The binder covers a surface made mostly of loops on a pentapeptide repeat-containing protein from Microcystis. Aspartates and arginines lie close together there, among glycines, small polar residues and a few hydrophobic side chains.

Target sequence: MTDADLSGADLNRVNLSGARLSRAHLIGAHLRRANLSGADLSRADLSGADLSDAILSGADLSDAYLTDADLSRANLEGTKMPEGWEFIVRDR

The binder is a nanobody (VHH) of 121 residues, with this starting sequence: QVQLVESGGGLVQAGGSLRLSCAASGFTVSTESMYWYRQAPGKEREWVAAILGRRGETRYADSVKGRFTISRDNAKNTVYLQMNSLKPEDTAVYYCNVRLRQSDGYKESYWGQGTQVTVSA

The predicted pose of the binder on its target:
């Protein structure tokens, strides 16, 4: 799944725990309530993605792009976040 | 009520150009992420381009990168898709899309009716 092109895909509620998604293209992806716990999302483009209610505990989002991403009610416990993420996500 | 109306499709020869428009009402395009999708006969709907939120950053599917440009005119509340160097494989119905937060806190998709683009060899 490294470098995967999943932009615009409907991935709501899918189980992607531990997935290797480094550099994946997830622009505008539907990831509501998805399980991404422990996933490697380093350098992924999640801009515009709907991650509301997603489980991202322990995931690696280092250097990910989160422009206008929706992280409402996501579980971010232990998640490695890109620098400055709070100022670039939707509804900030 | 939210409404998206696509226009500008048509029949064009390979190598030609078209500009699609998506006129929006019921929300402001300048503050939302807006998307173009397409669906060819017998294929799943696929994402083509995005213009992201207030910042207006753009993204493109690899199959159209360098040939298609998404833009918006905030005064006209309209999103555009400029399609250059068209190929027969670009033949599809093109849809404009927005995802808007509802009162339950979740986003719902709104789609236009689509506009047909046919590229002849």
């Amino acid at each position: 799944m490294t470098d995967a092109d999943l932009s615009g895909a409907d991935l709501n509620r899918v189980n992607l725990s531990g997935a290797r998604l480094s550099r994946a293209h997830l622009i505008g992806a539907h990831l509501r309530r998805a399980n991404l716990s422990g996933a490697d999302l380093s350098r992924a483009d999640l801009s515009g993605a709907d991650l509301s209610d997603a489980i991202l505990s322990g995931a690696d989002l280092s250097d990910a792009y989160l422009t206008d991403a929706d992280l409402s009610r996501a579980n971010l416990e232990g998640t490695k976040m890109p620098e400055g993420w709070e100022f670039i996500v939707r509804d900030r | 009520q939210v409404q998206l109306v696509e226009s500008g499709g048509g029949l064009v020869q390979a190598g030609g150009s078209l500009r699609l428009s998506c006129a929006a009402s019921g929300f402001t395009v300048s503050t939302e992420s807006m998307y173009w999708y397409r669906q060819a006969p017998g294929k799943e709907r696929e994402w083509v381009a995005a213009i992201l939120g207030r910042r207006g950053e753009t993204r493109y599917a690899d199959s159209v990168k360098g040939r298609f440009t998404i833009s918006r005119d905030n005064a006209k509340n309209t999103v555009y898709l400029q399609m250059n160097s068209l190929k027969p494989e670009d033949t599809a119905v093109y849809y404009c899309n927005v995802r808007l937060r509802q009162s339950d806190g979740y986003k719902e998709s709104y789609w236009g009716q689509g506009t047909q683009v046919t590229v002849s060899a």

Both chains are numbered sequentially, with no antibody numbering scheme. All structures here are predictions, and every effect on binding is computed from them rather than measured. Each step edits the working design, meaning the best design up to that point.

Step 1 is p.Tyr106Gly, in CDR3, where the tyrosine rests against target Arg32 and Asp53 and hydrogen bonds to the latter. Following the edit, the predicted complex is about equally stable. Glycine makes no lasting contact, but binder Thr31, Trp47 and Arg99 gain contacts with target Arg90, Gly8 and Gly48 respectively, which may offset the missing ring. The working design keeps Tyr106.

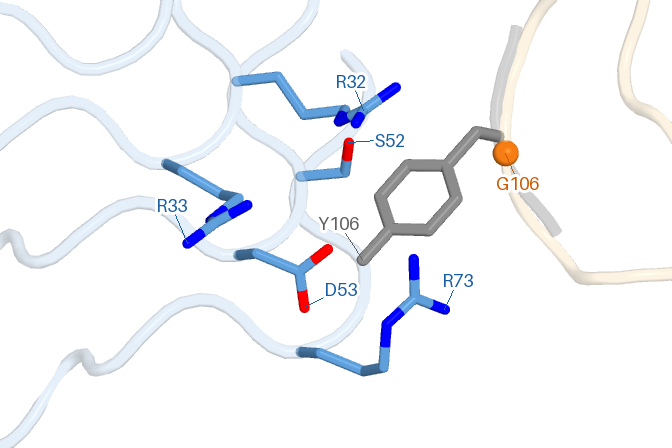
The p.Tyr106Gly edit, with the old side chain in gray, the new residue in orange and target residues, including Arg32, Asp53 and Arg73, in blue. Each close-up shows one of several predicted models, with close polar atoms joined by dashes; the description keeps to bonds found in a majority of the models.

Step 2, p.Arg59His, replaces a CDR2 arginine that lies against target Ile27 and Asp45, forms a salt bridge with Asp45 and hydrogen bonds to Ser47. The variant's predicted affinity is lower than that of the working design. It cannot be placed reliably on the target. Histidine, shorter and mostly uncharged, probably cannot maintain the salt bridge, and Arg59 stays.

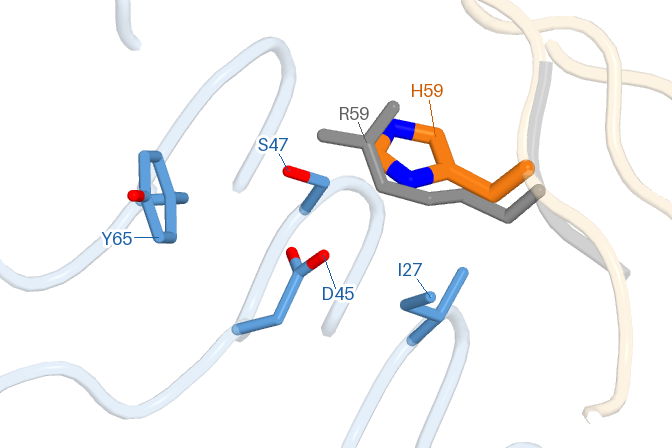
The p.Arg59His edit beside target Ile27, Asp45, Ser47 and Tyr65.

Step 3 is p.Glu57Val, at a CDR2 glutamate that leans on target Thr67. Swapped into the working design, valine impairs modelled binding. Its contacts are uncertain, but a short, branched hydrocarbon may be a poor substitute for a flexible polar group beside the threonine hydroxyl. Glu57 remains.

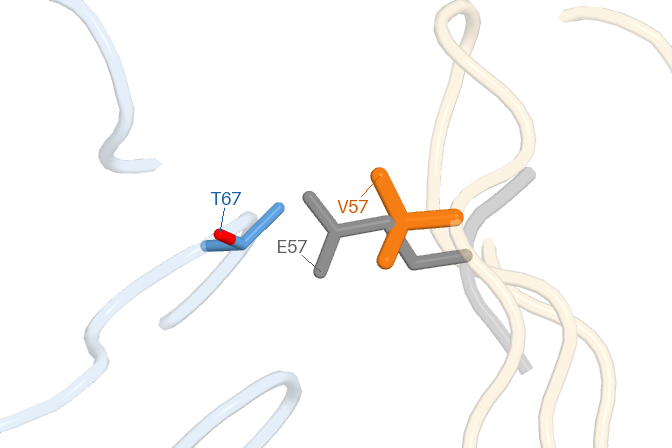
The p.Glu57Val edit beside target Thr67.

Step 4, p.Glu32Gln, changes a CDR1 glutamate that forms a salt bridge with target Arg90. Predicted binding is up. Gln32 has no persistent partner, while binder Trp47 gains contact with target Gly8. The contacts do not readily explain why giving up a salt bridge helps, though shedding a negative charge may suit a surface so rich in aspartate. The edit enters the working design.

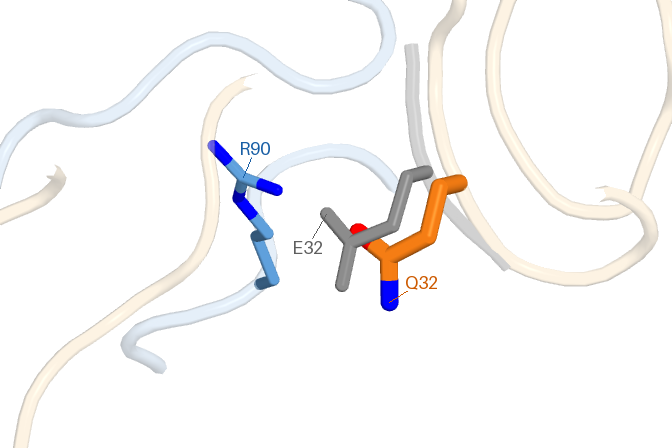
The p.Glu32Gln edit beside target Arg90.

Step 5 combines p.Glu57Thr + p.Gly105Trp + p.Tyr106Trp. Binder Glu57 and Gly105 only graze target Thr67 and Arg73 respectively, while Tyr106 sits against target Arg32, Asp53 and Arg73 and hydrogen bonds to Asp53. The computed effect on binding is a large reduction. No dependable arrangement of the complex emerges. Adjacent tryptophans could crowd or reshape CDR3, but their effect cannot be separated from that of the threonine. None of the edits is kept.

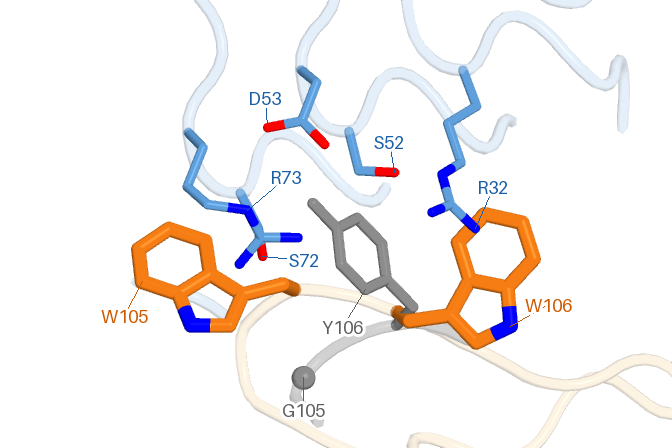
The p.Gly105Trp + p.Tyr106Trp edits overlaid on the working design's pose, near target Arg32, Asp53 and Arg73.

Step 6 is p.Lys107Asn, at a CDR3 lysine in marginal contact with target Asp68 and Asp70. The prediction is improved binding. Asn107 hydrogen bonds to target Asp50 and Asp70, and binder Gln32 and the Arg99 backbone gain hydrogen bonds to target Arg90. Binder Trp47 and Tyr106 lose their packing against target Gly8 and Asp53 respectively. A compact amide seems to fit between the aspartates better than a long lysine, despite the lysine's complementary charge. Asn107 is carried forward.

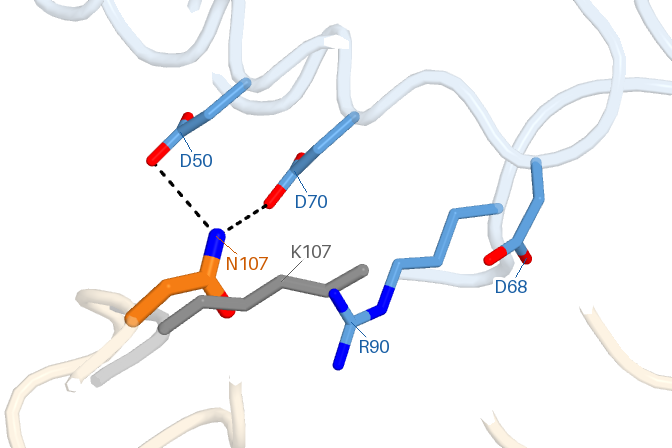
The p.Lys107Asn edit among target Asp50, Asp68, Asp70 and Arg90.

Step 7, p.Arg101Lys, is also in CDR3. The arginine forms a salt bridge with target Asp70 and hydrogen bonds to Ser72 and the Asp91 backbone, with target Arg73 and Arg90 close by. With lysine, the modelled complex is more stable. Lys101 pairs with both Asp70 and Asp91, retains the Ser72 bond and no longer sits close to the target's arginines, so its smaller charged group probably finds the acids with less repulsion. The backbone hydrogen bond to target Arg90 now comes from binder Thr31 instead of Arg99. The working design takes Lys101.

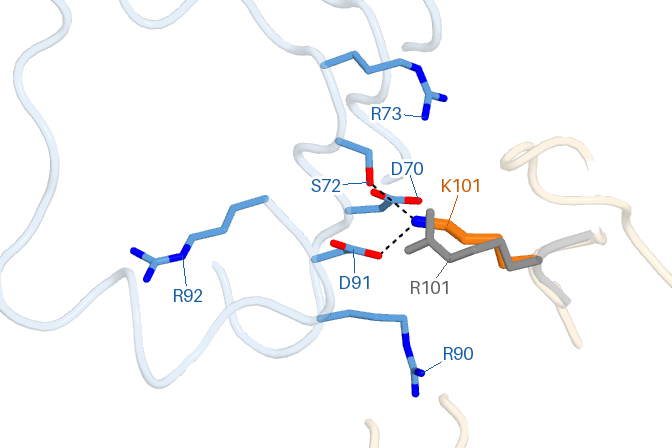
The p.Arg101Lys edit among target Asp70, Ser72, Arg73, Arg90 and Asp91.

Step 8 is p.Ser33Asn + p.Tyr35Asn + p.Glu57Ser. In CDR1, Ser33 hydrogen bonds to target Asp68, and Tyr35 covers target Gly28 while bonding to the Gly48 backbone. Binder Glu57 by now both touches and hydrogen bonds to target Thr67. The variant's expected affinity is far lower than the working design's. Its position on the target is unresolved, and disturbing all these polar contacts while removing a ring may be more than the interface can absorb. The edits are dropped.

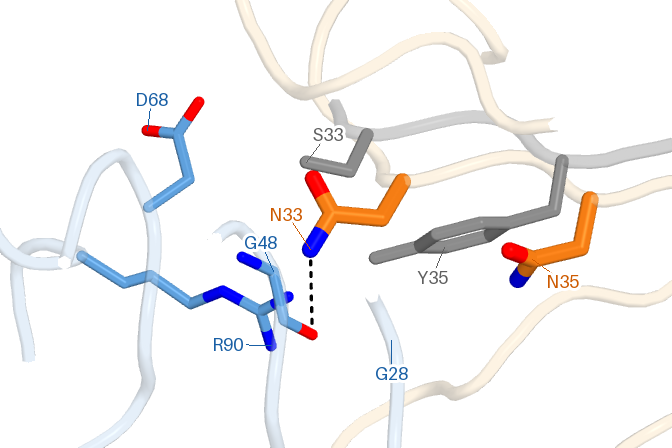
The p.Ser33Asn + p.Tyr35Asn edits near target Gly28, Gly48 and Asp68.

Step 9, p.Tyr106Thr, returns to the CDR3 tyrosine, which now packs only against target Arg32. Placed in the working design, threonine weakens predicted binding. It hardly reaches Arg32, suggesting that the broad ring offers the arginine a useful surface. Glycine is tolerated here in step 1, however, so the ring's value may depend on the surrounding sequence or on compensating contacts. Tyr106 stays.

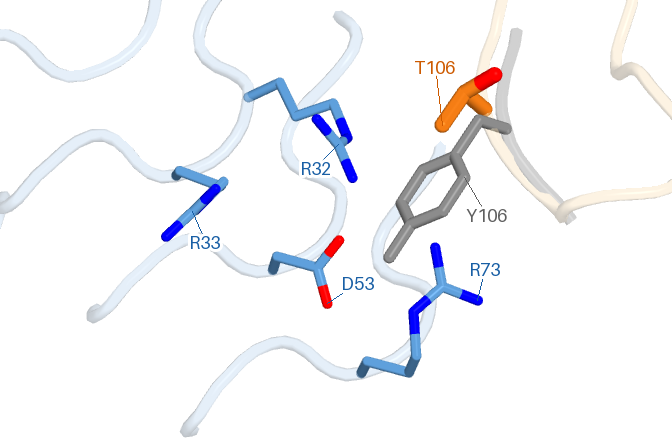
The p.Tyr106Thr edit near target Arg32, Arg33, Asp53 and Arg73.

Step 10 joins p.Thr31Arg + p.Arg55Pro + p.Arg99Lys, one edit in each CDR. The Thr31 backbone hydrogen bonds to target Arg90, Arg55 rests on target Ile88, and Arg99 packs against and hydrogen bonds to target His30 and the Gly28 backbone. Computed binding is sharply down, and the new contacts cannot be assigned. Arg31 might repel target Arg90, proline might distort CDR2, and lysine might miss the bonds Arg99 makes, but no single cause is isolated. The working design is unchanged.

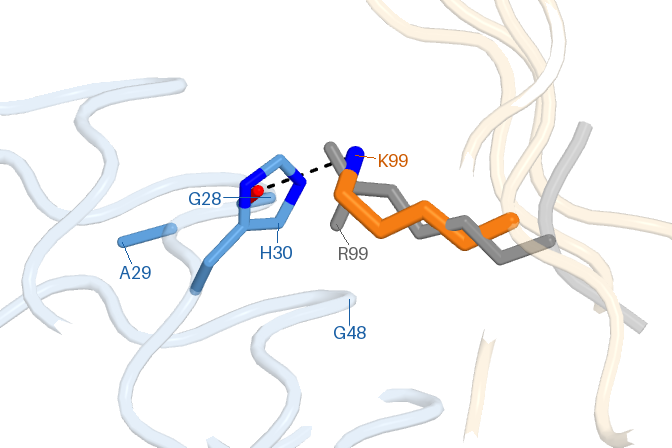
The p.Arg99Lys edit near target Gly28, His30 and Gly48.

Step 11 is p.Leu52Ser + p.Glu57Arg + p.Tyr106Glu. Leu52 in CDR2 lies against target Ser47, Glu57 bonds to target Thr67, and Tyr106 contacts target Arg32. Judged against the working design, the effect is a large loss of predicted binding. The variant has no trustworthy placement. Losing the leucine and tyrosine packing surfaces and reversing the charge at binder position 57 could all contribute, and the set is discarded.

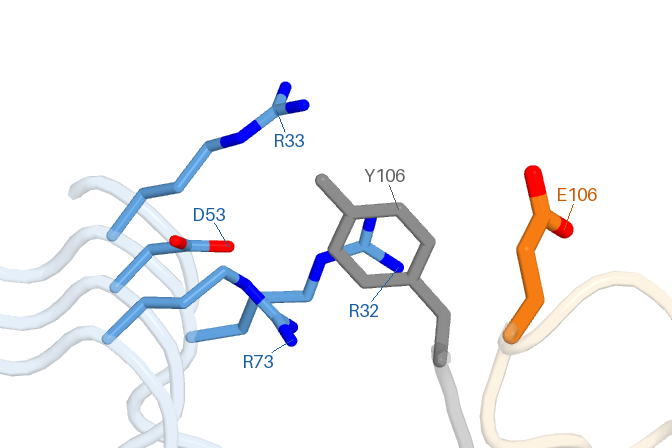
The p.Tyr106Glu edit overlaid on the working design's pose, near target Arg32, Asp53 and Arg73.

Step 12 makes p.Glu57Ser alone, at the glutamate that touches and hydrogen bonds to target Thr67. Modelling indicates impaired binding. Ser57 holds no consistent contact, probably because it is too short to reach the threonine. Together with the valine result, this suggests that the position needs length and that polarity alone is insufficient. Glu57 is retained.

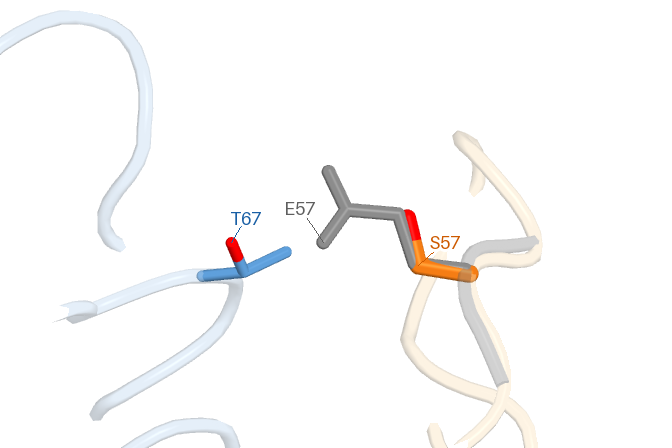
The p.Glu57Ser edit beside target Thr67.

Step 13 is p.Ser33Gln + p.Ala50Tyr + p.Tyr106Gly. Binder Ser33 bonds to target Asp68, Ala50 in CDR2 brushes target Ile27, and Tyr106 lies along target Arg32. After these edits, the predicted complex is far less stable. Its geometry is uncertain. Larger side chains at binder positions 33 and 50 may lack room, and losing the ring at 106 may add to the cost. None is carried forward.

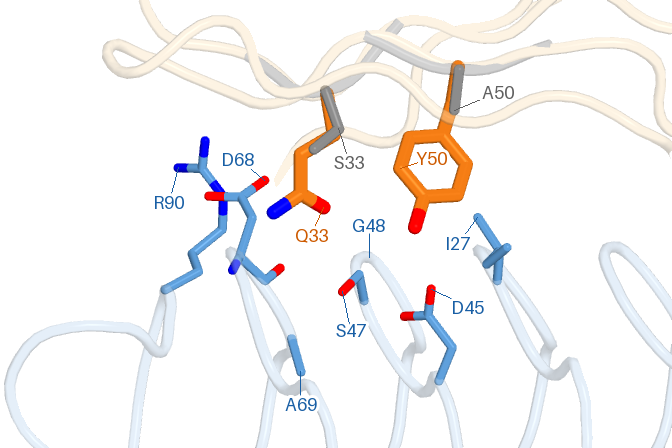
The p.Ser33Gln + p.Ala50Tyr edits overlaid on the working design's pose, near target Ile27, Ser47 and Asp68.

Step 14 combines p.Thr31Asp + p.Arg99Gln + p.Gln102Lys. Binder Thr31 bonds through its backbone to target Arg90, Arg99 packs against and bonds to target Gly28 and His30, and Gln102 in CDR3 has no regular partner. The variant's modelled affinity is higher than the working design's. Asp31 keeps the backbone bond, Gln99 keeps only the packing against His30, and Lys102 remains free, while binder Arg55 gains a hydrogen bond to the target Phe87 backbone. These contacts do not clearly account for the gain. Aspartate near target Arg90 may help electrostatically, but no edit can be credited alone, and all three join the working design.

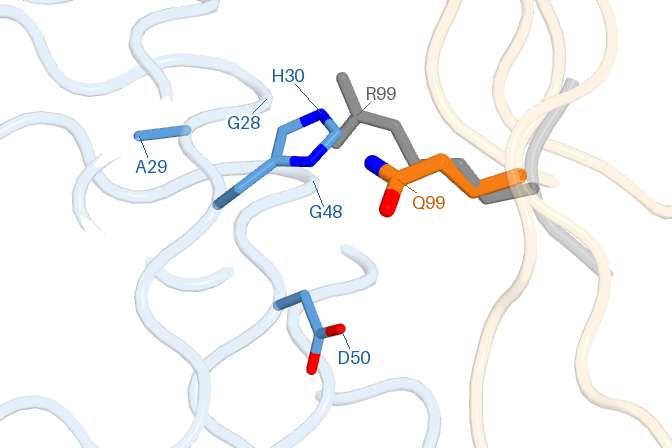
The p.Arg99Gln edit near target Gly28, His30, Gly48 and Asp50.

Step 15 is p.Gln32Glu + p.Asp104Gly + p.Asn107Lys. Binder Gln32 now just skims target Arg90, Asp104 in CDR3 has no stable contact, and Asn107 hydrogen bonds to target Asp50 and Asp70. Introduced into the working design, the edits greatly impair predicted binding. Glu32 regains its salt bridge, Lys107 touches the aspartates without hydrogen bonding, and binder Gly105 loses a backbone bond to target Arg73. The result agrees with steps 4 and 6, which these edits reverse, though an extra glycine may also loosen CDR3. The set is dropped.

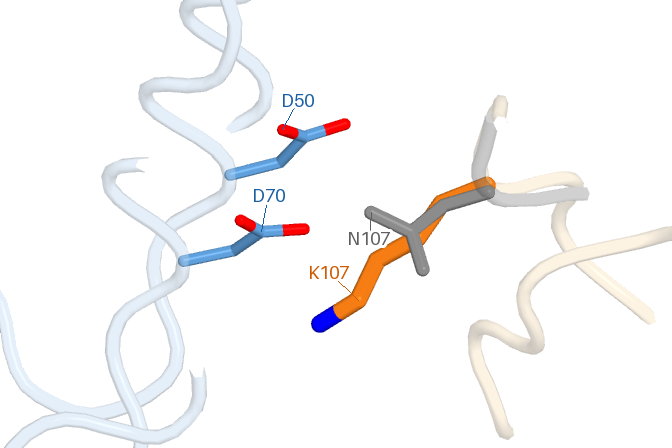
The p.Asn107Lys edit beside target Asp50 and Asp70.

Step 16, p.Ser33Asp, changes the CDR1 serine that hydrogen bonds to target Asp68. Predicted binding falls steeply, and no reliable pose is found. The likely reason is that a hydroxyl able to donate a hydrogen bond to Asp68 becomes a carboxylate that repels it. Ser33 stays.

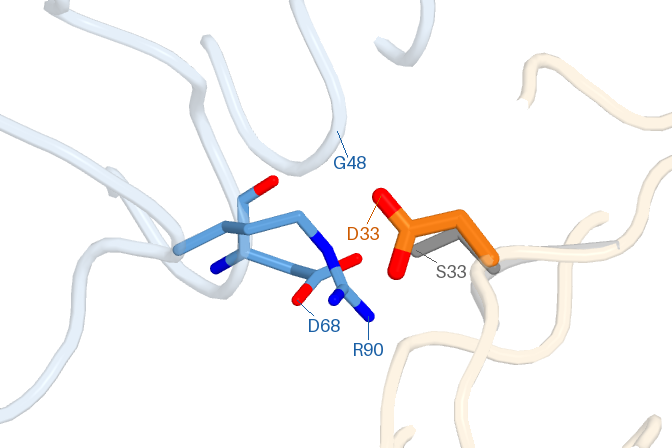
The p.Ser33Asp edit overlaid on the working design's pose, near target Gly48, Asp68 and Arg90.

Step 17 is p.Tyr35Pro, at the tyrosine that lies over target Gly28 and bonds to the Gly48 backbone. The modelled effect is a large reduction in binding, with the contacts left undetermined. Glycines expose backbone that a flat ring can approach closely. Proline offers neither an aromatic face nor a hydroxyl, and it may also disturb the nanobody's strand. Tyr35 is kept.

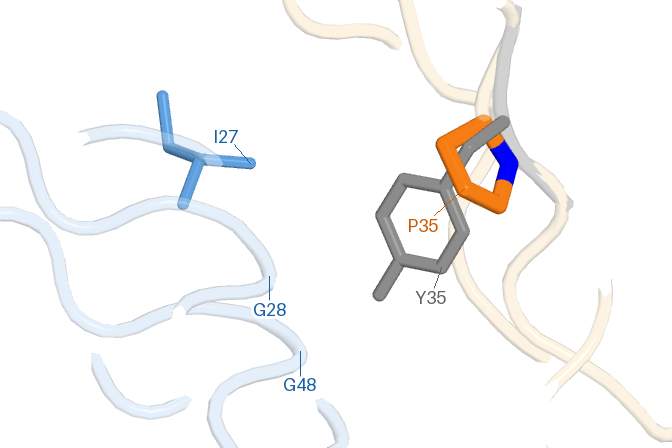
The p.Tyr35Pro edit overlaid on the working design's pose, near target Ile27, Gly28 and Gly48.

Step 18, p.Gly53Arg, alters a CDR2 glycine in faint contact with target Asp68 and Arg90. The prediction is severely impaired binding. Where the new arginine would sit is unclear, but crowding and repulsion from Arg90 could outweigh any attraction to Asp68, or the loop may need glycine's flexibility. Gly53 remains.

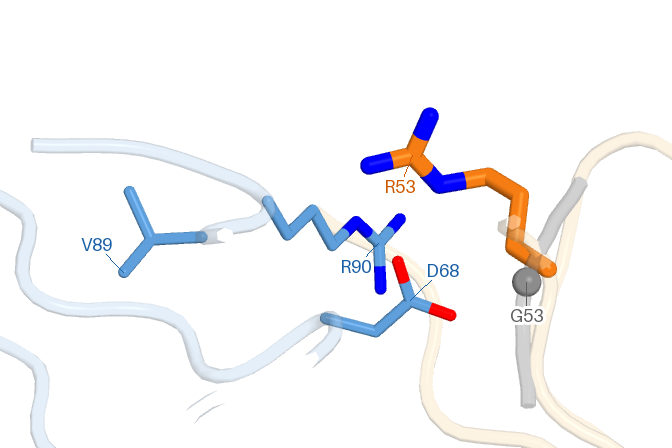
The p.Gly53Arg edit near target Asp68, Val89 and Arg90.

Step 19 is p.Ser33Asn + p.Gln99Asp + p.Tyr106Ser, at residues that contact target Asp68, His30 and Arg32 respectively. Following the edits, the computed complex is much less stable. Asn33 bonds to the Asp68 backbone, Asp99 bonds to His30, and Ser106 scarcely meets Arg32. Binder Asp31 loses its bond to target Arg90, and Lys101 loses target Ser72 and Asp91. The new hydrogen bonds apparently do not repay these wider losses, which cannot be traced to one edit. The working design stays as it is.

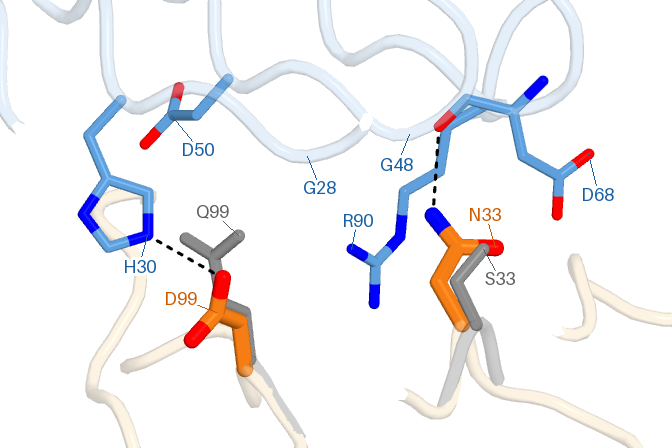
The p.Ser33Asn + p.Gln99Asp edits near target His30, Asp50 and Asp68.

The best design overall is the one from step 14, carrying p.Thr31Asp + p.Glu32Gln + p.Arg99Gln + p.Arg101Lys + p.Gln102Lys + p.Lys107Asn. It is predicted to bind far better than the starting design, and its interface is modelled with confidence.

Final sequence: QVQLVESGGGLVQAGGSLRLSCAASGFTVSDQSMYWYRQAPGKEREWVAAILGRRGETRYADSVKGRFTISRDNAKNTVYLQMNSLKPEDTAVYYCNVQLKKSDGYNESYWGQGTQVTVSA

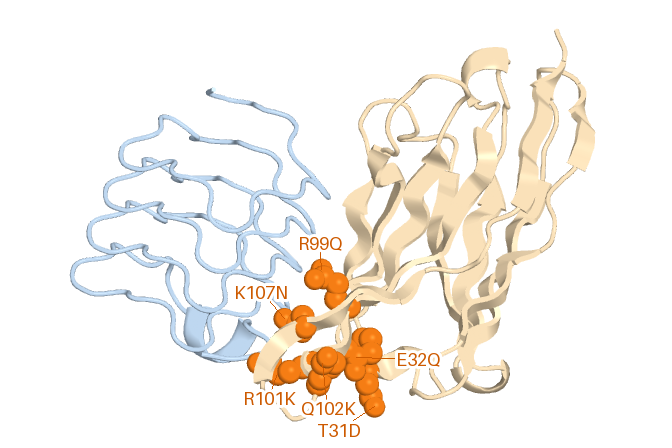
The whole final complex, with the target in pale blue, the binder in pale orange and side chains that differ from the start as orange spheres.

Against this target, the predictions favor side chains whose size and hydrogen bonding fit among the interleaved aspartates and arginines, more than simple charge pairing. In CDR3, that means lysine at 101 to reach target Asp70, Ser72 and Asp91, and asparagine at 107 to bridge target Asp50 and Asp70. In CDR1, neutral glutamine is preferred to glutamate at 32, even at the cost of a salt bridge. Binder Asp31, Gln99 and Lys102 are supported only as a group.

The predictions also favor keeping a small hydrogen bond donor at binder position 33 for target Asp68, a tyrosine at 35 for target Gly28 and Gly48, a long glutamate at 57 for target Thr67, and an arginine at 59 for target Ile27, Asp45 and Ser47. Tyrosine at 106 is preferred to threonine against target Arg32, although the starting design tolerates glycine there. Framework Tyr37 and Trp47 cover target Ser7, Gly8 and Ile27, and binder Leu52 and Arg55 add packing, but none of these is tested alone.

The edits to avoid, by these predictions, are an acid facing target Asp68, proline at binder position 35, arginine in place of Gly53, and shorter side chains at 57 or 59. Added bulk at binder positions 33, 50 and 105 also looks unfavorable, though that evidence comes only from combined edits.